Researcher: The target is the LPS-assembly lipoprotein LptE from Gallaecimonas.

Target sequence: MRWLLLSLTLLASGCGFHLKGSYEMPQAYKQVNLTSFDHYARITKLVSQSLTVSGVALGQGPEVHIVSDRLDRQTLSLFSTGQVAEYELVYTLNWQLILPEQEPEQHVIEVRRDYQDDPARTLAKDRERDLLLEEMRKEAADRLVRQLAQG

Starting binder sequence: MSAEELKREMERQKRIIDRLKRRLHELQQDPNATEEMIDETYAKLEEAWSIYYRLEEKYEKLLAQ

The predicted pose of the binder on its target:
């Protein structure tokens, strides 16, 4: 009984050291080689930042490769005039985990948002869409890091 | 340094990391924050993690003896 409690306490000490308010990265992913289709793309910066916040160093290690991103939209509804009233925005992030002697693991992240359009306020709606896209990119980057943490 | 001293230093570094994360959150919500202020905070956070992992490596080597 005491032996089991001692062993459990030791394990809990290690876990408790890291638990509250953060991801605990597997040892294999505490350092990764981040690569991208475009080193200067906004998504590349956001993924780099999300990795840094989560305690992942950038250097040698398993390759995290950003393959592509895109924003698509689908018409959801029309005004009585026939003009588009609502879009669904779909942000897609394709990334790969590349480990030695293995085929690349393909990963797809989709972030979806509804967007209300207003033809009478085009400039204001364009700014709103840009802010929404930035939020969708940040969410996709955070999901990438969560998927990496899960292994 | 002893294993206990290393563990205390690691915990101190973790508190610094947590403070930097909070500052980053504040800067990102502040309309007066510049990109330079945000980038500087990310650089400090990266350095704090580097120090933490150096301490962790020393701690693990001590336990392996």

Modeller: The structures and binding effects are all computed rather than measured, and may be mistaken.

Researcher: The first step is W49R, in the binder's second helix. What happens to binding?

Modeller: The starting design has no reliable placement on the target, so W49 has no known partners. Binding likely goes down, and the start remains the working design. The variant has no reliable placement either, so contacts cannot explain the cost of trading an aromatic ring for a positive charge.

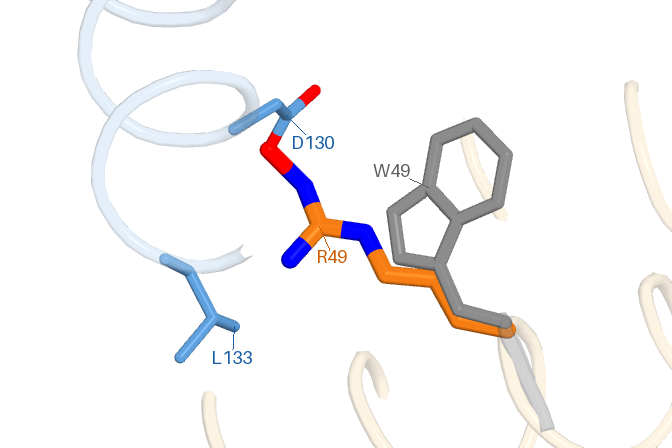
W49R with target D130 and L133, showing the old side chain in gray, the new one in orange and target residues in blue. Each close-up shows one of several predicted models, with close polar atoms joined by dashes; some don't hold up in repeat predictions, and the text doesn't count them.

Researcher: Is E35K+Y53N, both in helix 2, bad news for binding?

Modeller: Neither original residue has defined contacts. Yes, it is predicted to be bad news. The pose stays uncertain, and the charge reversal cannot be separated from the loss of the tyrosine ring.

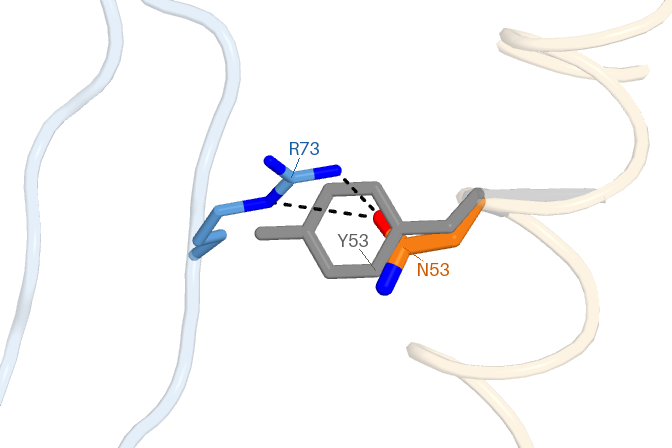
Y53N with target R73.

Researcher: How does E11F+D39W change binding?

Modeller: It replaces an acid on each helix, neither with an established partner. It likely leaves binding as is, so the working design stands. Two extra aromatic side chains do not settle where the binder sits.

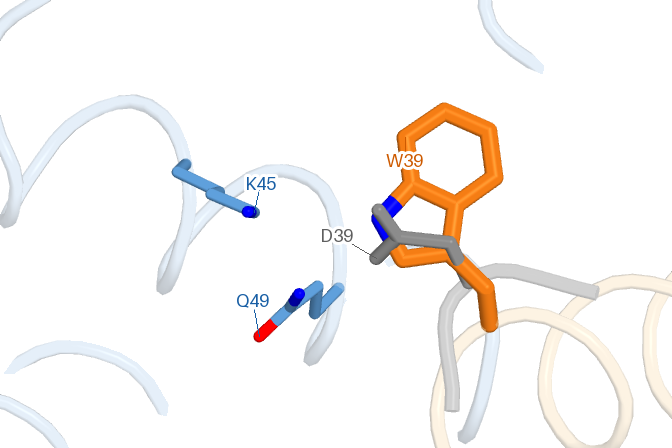
D39W with target K45 and Q49.

Researcher: Is L24V+E35Q expected to increase affinity?

Modeller: L24 in helix 1 and E35 in helix 2 have no assignable contacts. No, little change is expected, and the pair is dropped. Shortening the leucine and neutralizing the acid leaves the pose unresolved.

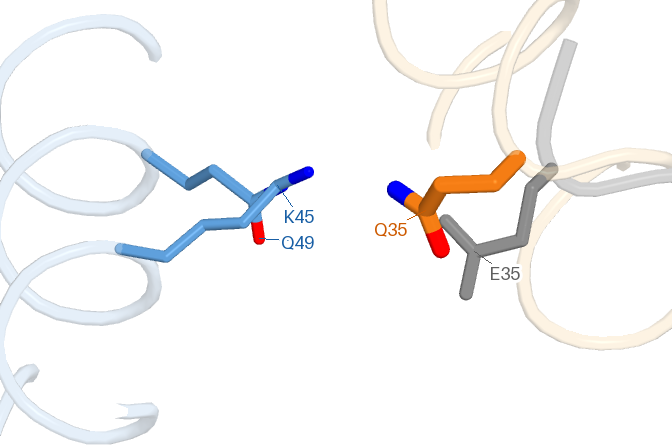
E35Q with target K45 and Q49.

Researcher: Does the E46M+E56Q variant keep, gain or lose binding?

Modeller: Both glutamates lie in helix 2, with partners unknown. It is likely to lose binding and is set aside. Two negative charges disappear, but without a dependable pose the cause is unclear.

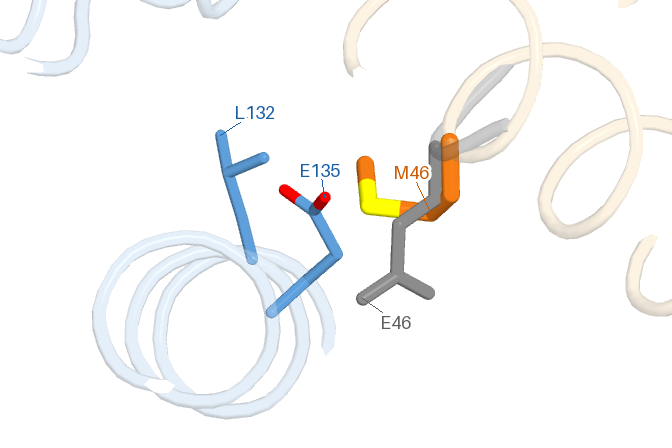
E46M with target L132 and E135.

Researcher: What happens to binding with K14Q+D18E?

Modeller: These helix 1 residues start without defined contacts. Binding likely stays put, as does the working design. Q14 grazes target K20 and E18 brushes target Y23, perhaps too lightly to matter.

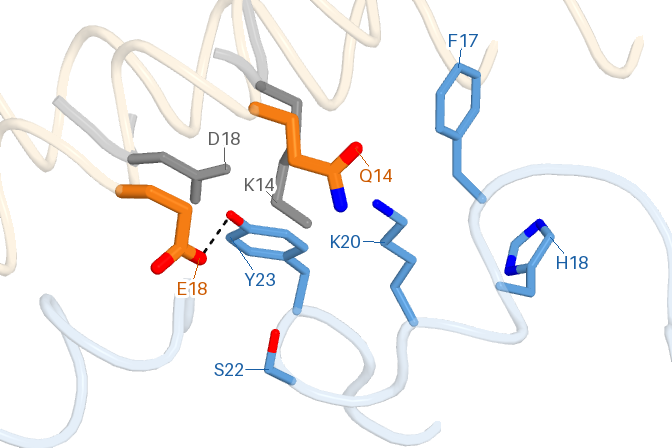
K14Q+D18E with target F17, H18, K20, S22 and Y23.

Researcher: Is K14R+E35K bad news for binding?

Modeller: Neither K14 in helix 1 nor E35 in helix 2 has a known partner. Yes, predicted binding weakens, and no clear pose emerges. Arginine keeps the charge at 14 while lysine reverses it at 35, but either could be responsible.

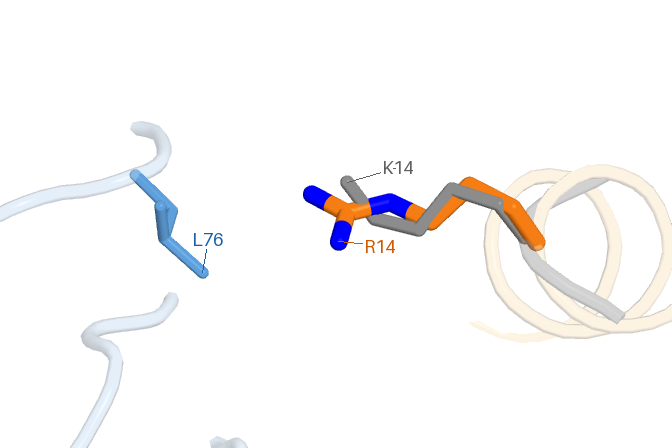
K14R with target L76.

Researcher: Briefly, how does K14Q+E46Q change binding?

Modeller: It neutralizes one residue on each helix, both without established contacts. It is predicted to boost binding and becomes the working design. Helix 2 now has a defined place on the target. Q46 hydrogen-bonds to target T52 and the backbone of target V56 and L58, and rests against target A57 and L58. Q14 makes no lasting contact.

An amide can both donate and accept hydrogen bonds, whereas charged glutamate only accepts them and is costly to bury. That suggests why Q46 suits this stretch of backbone, although the two substitutions come together and neither can take sole credit.

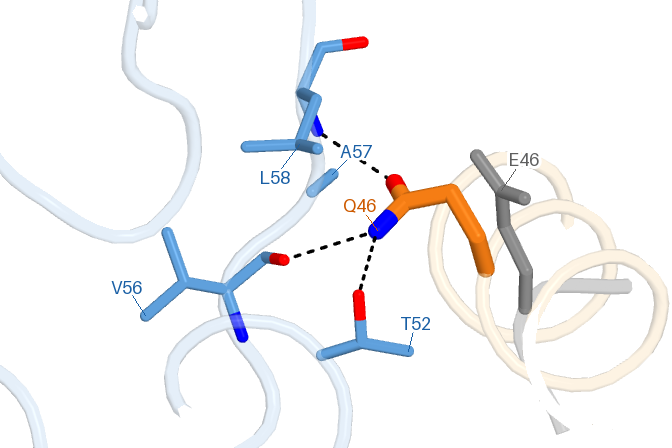
E46Q with target T52, V56, A57 and L58.

Researcher: Is Q14D+D18Q expected to increase the affinity of that design?

Modeller: Neither helix 1 residue touches the target consistently. No, a large decrease is expected. The variant loses its defined pose, which the contacts at these positions do not explain. Aspartate is a poor helix former, but the pair also removes one, so that is no simple answer.

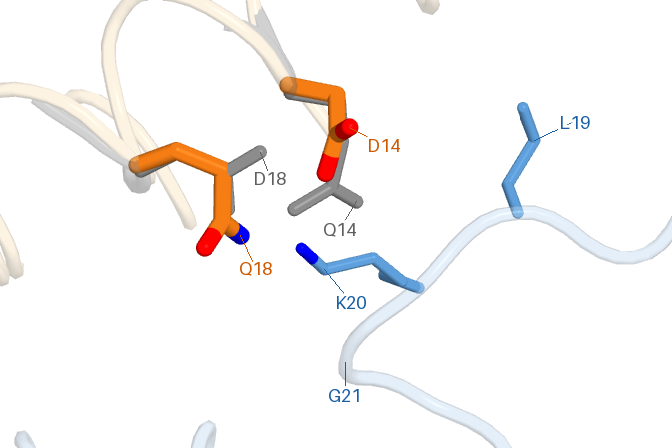
Q14D+D18Q with target L19, K20 and G21.

Researcher: Should M10F+D39V keep, gain or lose binding?

Modeller: M10 in helix 1 has no regular target partner, while D39 in helix 2 forms a salt bridge with target K45. The variant is likely to lose much of its binding. Its placement becomes uncertain. Valine cannot pair with lysine's charge, a plausible cause, though the bulkier F10 may contribute.

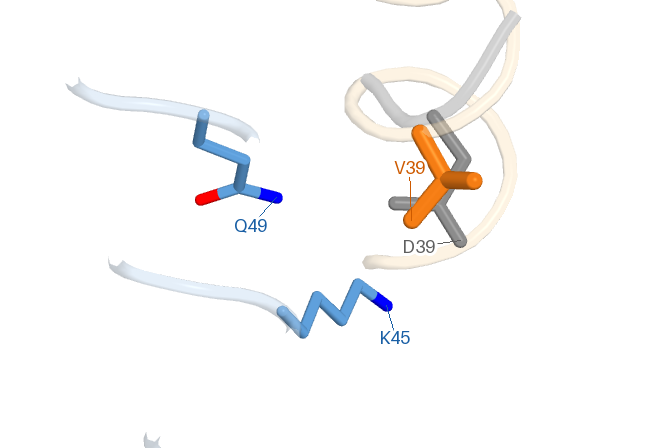
D39V with target K45 and Q49.

Researcher: What happens to binding in the Y42Q+Q46F variant?

Modeller: On helix 2, Y42 lies against target Q49, T52 and V53, and Q46 hydrogen-bonds to target T52, V56 and L58. Binding likely goes down sharply, and no trustworthy pose remains. Glutamine lacks tyrosine's broad packing face and the phenylalanine ring cannot replace the amide's hydrogen bonds, so both may hurt.

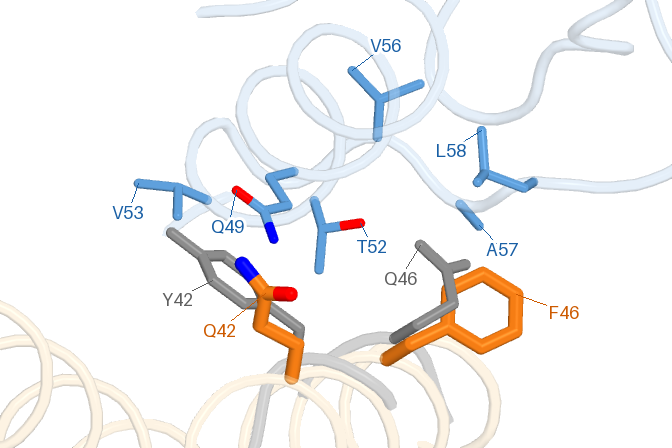
Y42Q+Q46F with target Q49, T52, V53, V56, A57 and L58.

Researcher: Is Q14E+E35K bad news for binding?

Modeller: Q14 in helix 1 has no stable contact, and E35 in helix 2 makes salt bridges with target R42 and K45. Yes, the prediction is very bad news, and the binder no longer settles in a clear position. Lysine would face two positive residues, so repulsion is a reasonable inference, with Q14E's share unknown.

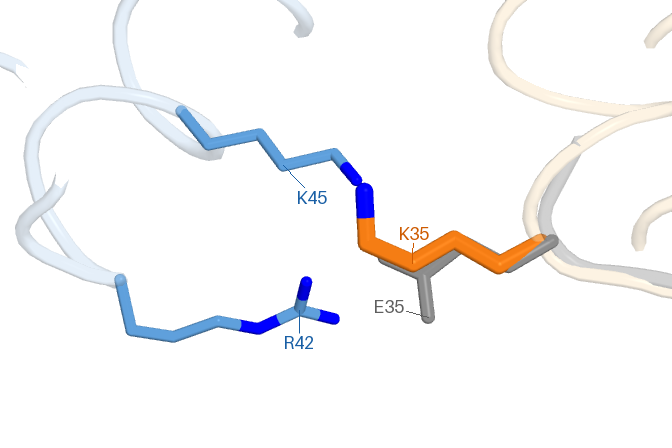
E35K with target R42 and K45.

Researcher: How does D18W+S50F change binding?

Modeller: D18 in helix 1 makes no persistent contact, and S50 in helix 2 just reaches target A57. The pair is predicted to erode binding severely, leaving the pose undefined. Phenylalanine may crowd a spot where serine fits, though the tryptophan cannot be ruled out.

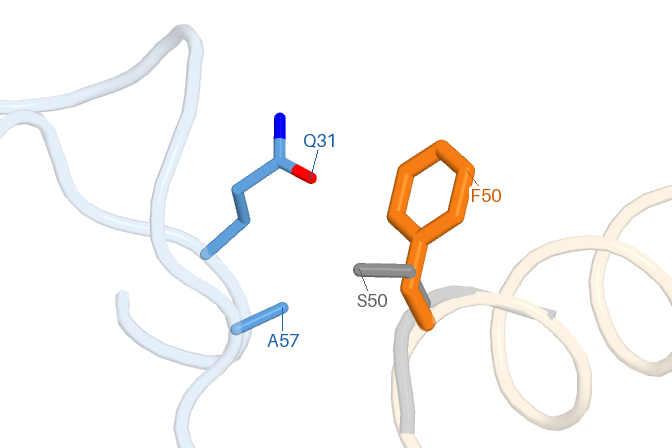
S50F with target Q31 and A57.

Researcher: Is H25F expected to increase affinity?

Modeller: H25 sits in helix 1 with no consistent target partner. Yes, an increase is expected, and H25F joins K14Q+E46Q in the working design. F25 has no consistent partner either, so contacts do not explain the gain. Phenylalanine might stabilize the binder's own fold, but that is conjecture.

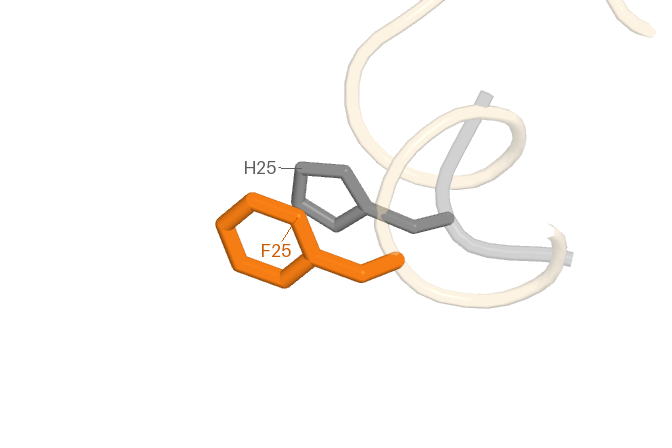
H25F, with no target residue near enough to be drawn.

Researcher: Does Q14K+Q46N keep, gain or lose binding?

Modeller: Q14 in helix 1 still lacks a lasting contact. Q46 in helix 2 bonds to target T52 and the backbone of target V56 and L58, while leaning on target A57 and L58. The variant is likely to gain binding and becomes the working design.

The restored K14 has no regular partner, and N46 keeps only the backbone hydrogen bond and packing with target L58. Asparagine offers the same amide on a side chain one carbon shorter, which may let the helix sit more comfortably. This step alone cannot divide the credit.

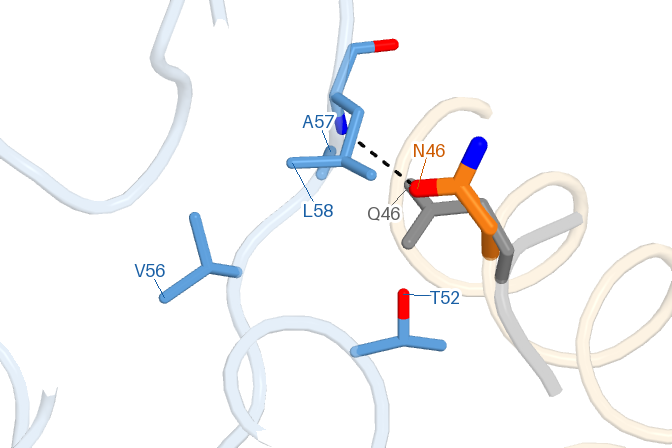
Q46N with target T52, V56, A57 and L58.

Researcher: What happens to binding with N46Q alone?

Modeller: N46 touches only target L58. Binding likely goes down, so asparagine stays. Q46 regains the contacts with target T52, V56 and A57, and the pose shifts. With K14 held constant, this isolates a preference for the shorter amide. Making room for glutamine may compromise the fit elsewhere, so more contacts at one residue need not mean a better interface.

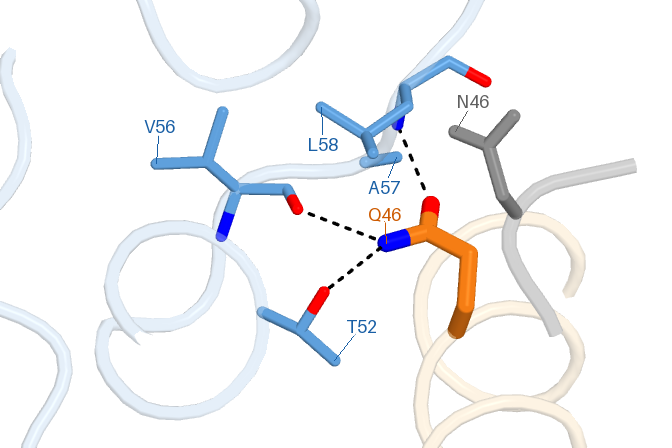
N46Q with target T52, V56, A57 and L58.

Researcher: Is N46Q+K58E bad news for binding?

Modeller: In helix 2, N46 holds target L58, while the binder's K58 has no sustained contact. Yes, weaker binding is predicted, and the working design is unchanged. Q46 again reaches target T52, V56, A57 and L58, and the binder's E58 finds no stable partner. Elsewhere, binder Y42 gains packing against target V53, but binder E56 loses its salt bridge with target K30. That trade may be unfavorable, though K58E's own effect is unresolved.

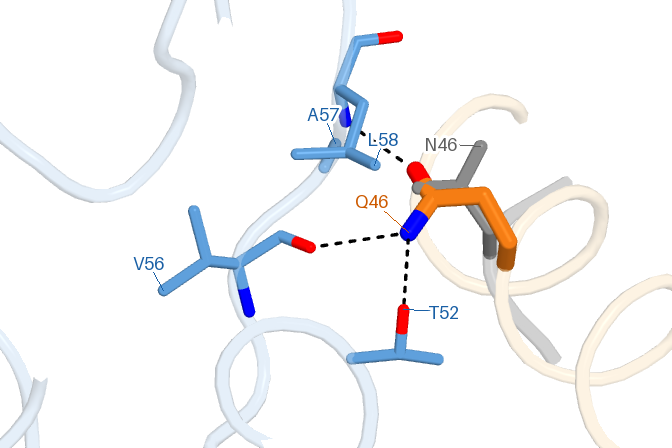
N46Q with target T52, V56, A57 and L58.

Researcher: Which design comes out best overall?

Modeller: The one carrying H25F+E46N relative to the start, with position 14 back to lysine. Its predicted binding is far better than the starting design's, and its interface is modelled with confidence.

Final sequence: MSAEELKREMERQKRIIDRLKRRLFELQQDPNATEEMIDETYAKLNEAWSIYYRLEEKYEKLLAQ

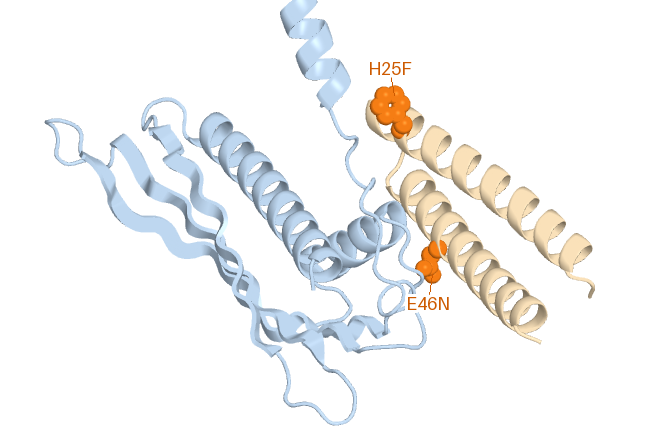
The whole final complex, with the target in pale blue, the binder in pale orange and the H25F+E46N side chains as orange spheres.

Researcher: What does this target want from a binder?

Modeller: The predictions favor one helix, here helix 2, with acids at both ends of its contact face. Binder E35 pairs with target R42 and K45, and binder D39 with target K45. At the other end, binder E56 meets target K30.

Between them, the modelled interface uses aromatic and hydrophobic side chains. Binder Y42 covers target Q49 and T52, and binder L45 also rests on target T52. Binder W49 lies over target G55 and A57 and hydrogen-bonds to the backbone of target T52. Binder Y53 fits against target K30, Q31, G55 and A57 and bonds to that glycine's backbone. Position 46 favors a neutral amide facing the backbone of target L58, with asparagine ahead of glutamine. Away from the interface, phenylalanine is preferred to histidine at 25.

The predictions argue against arginine at binder position 49. They also disfavor variants with lysine at 35, valine at 39, methionine or phenylalanine at 46, a bulky ring at 50, or no ring at 42 or 53, although those warnings all come from paired substitutions. Even positions without lasting target contacts need care, as the large predicted loss with Q14D+D18Q shows.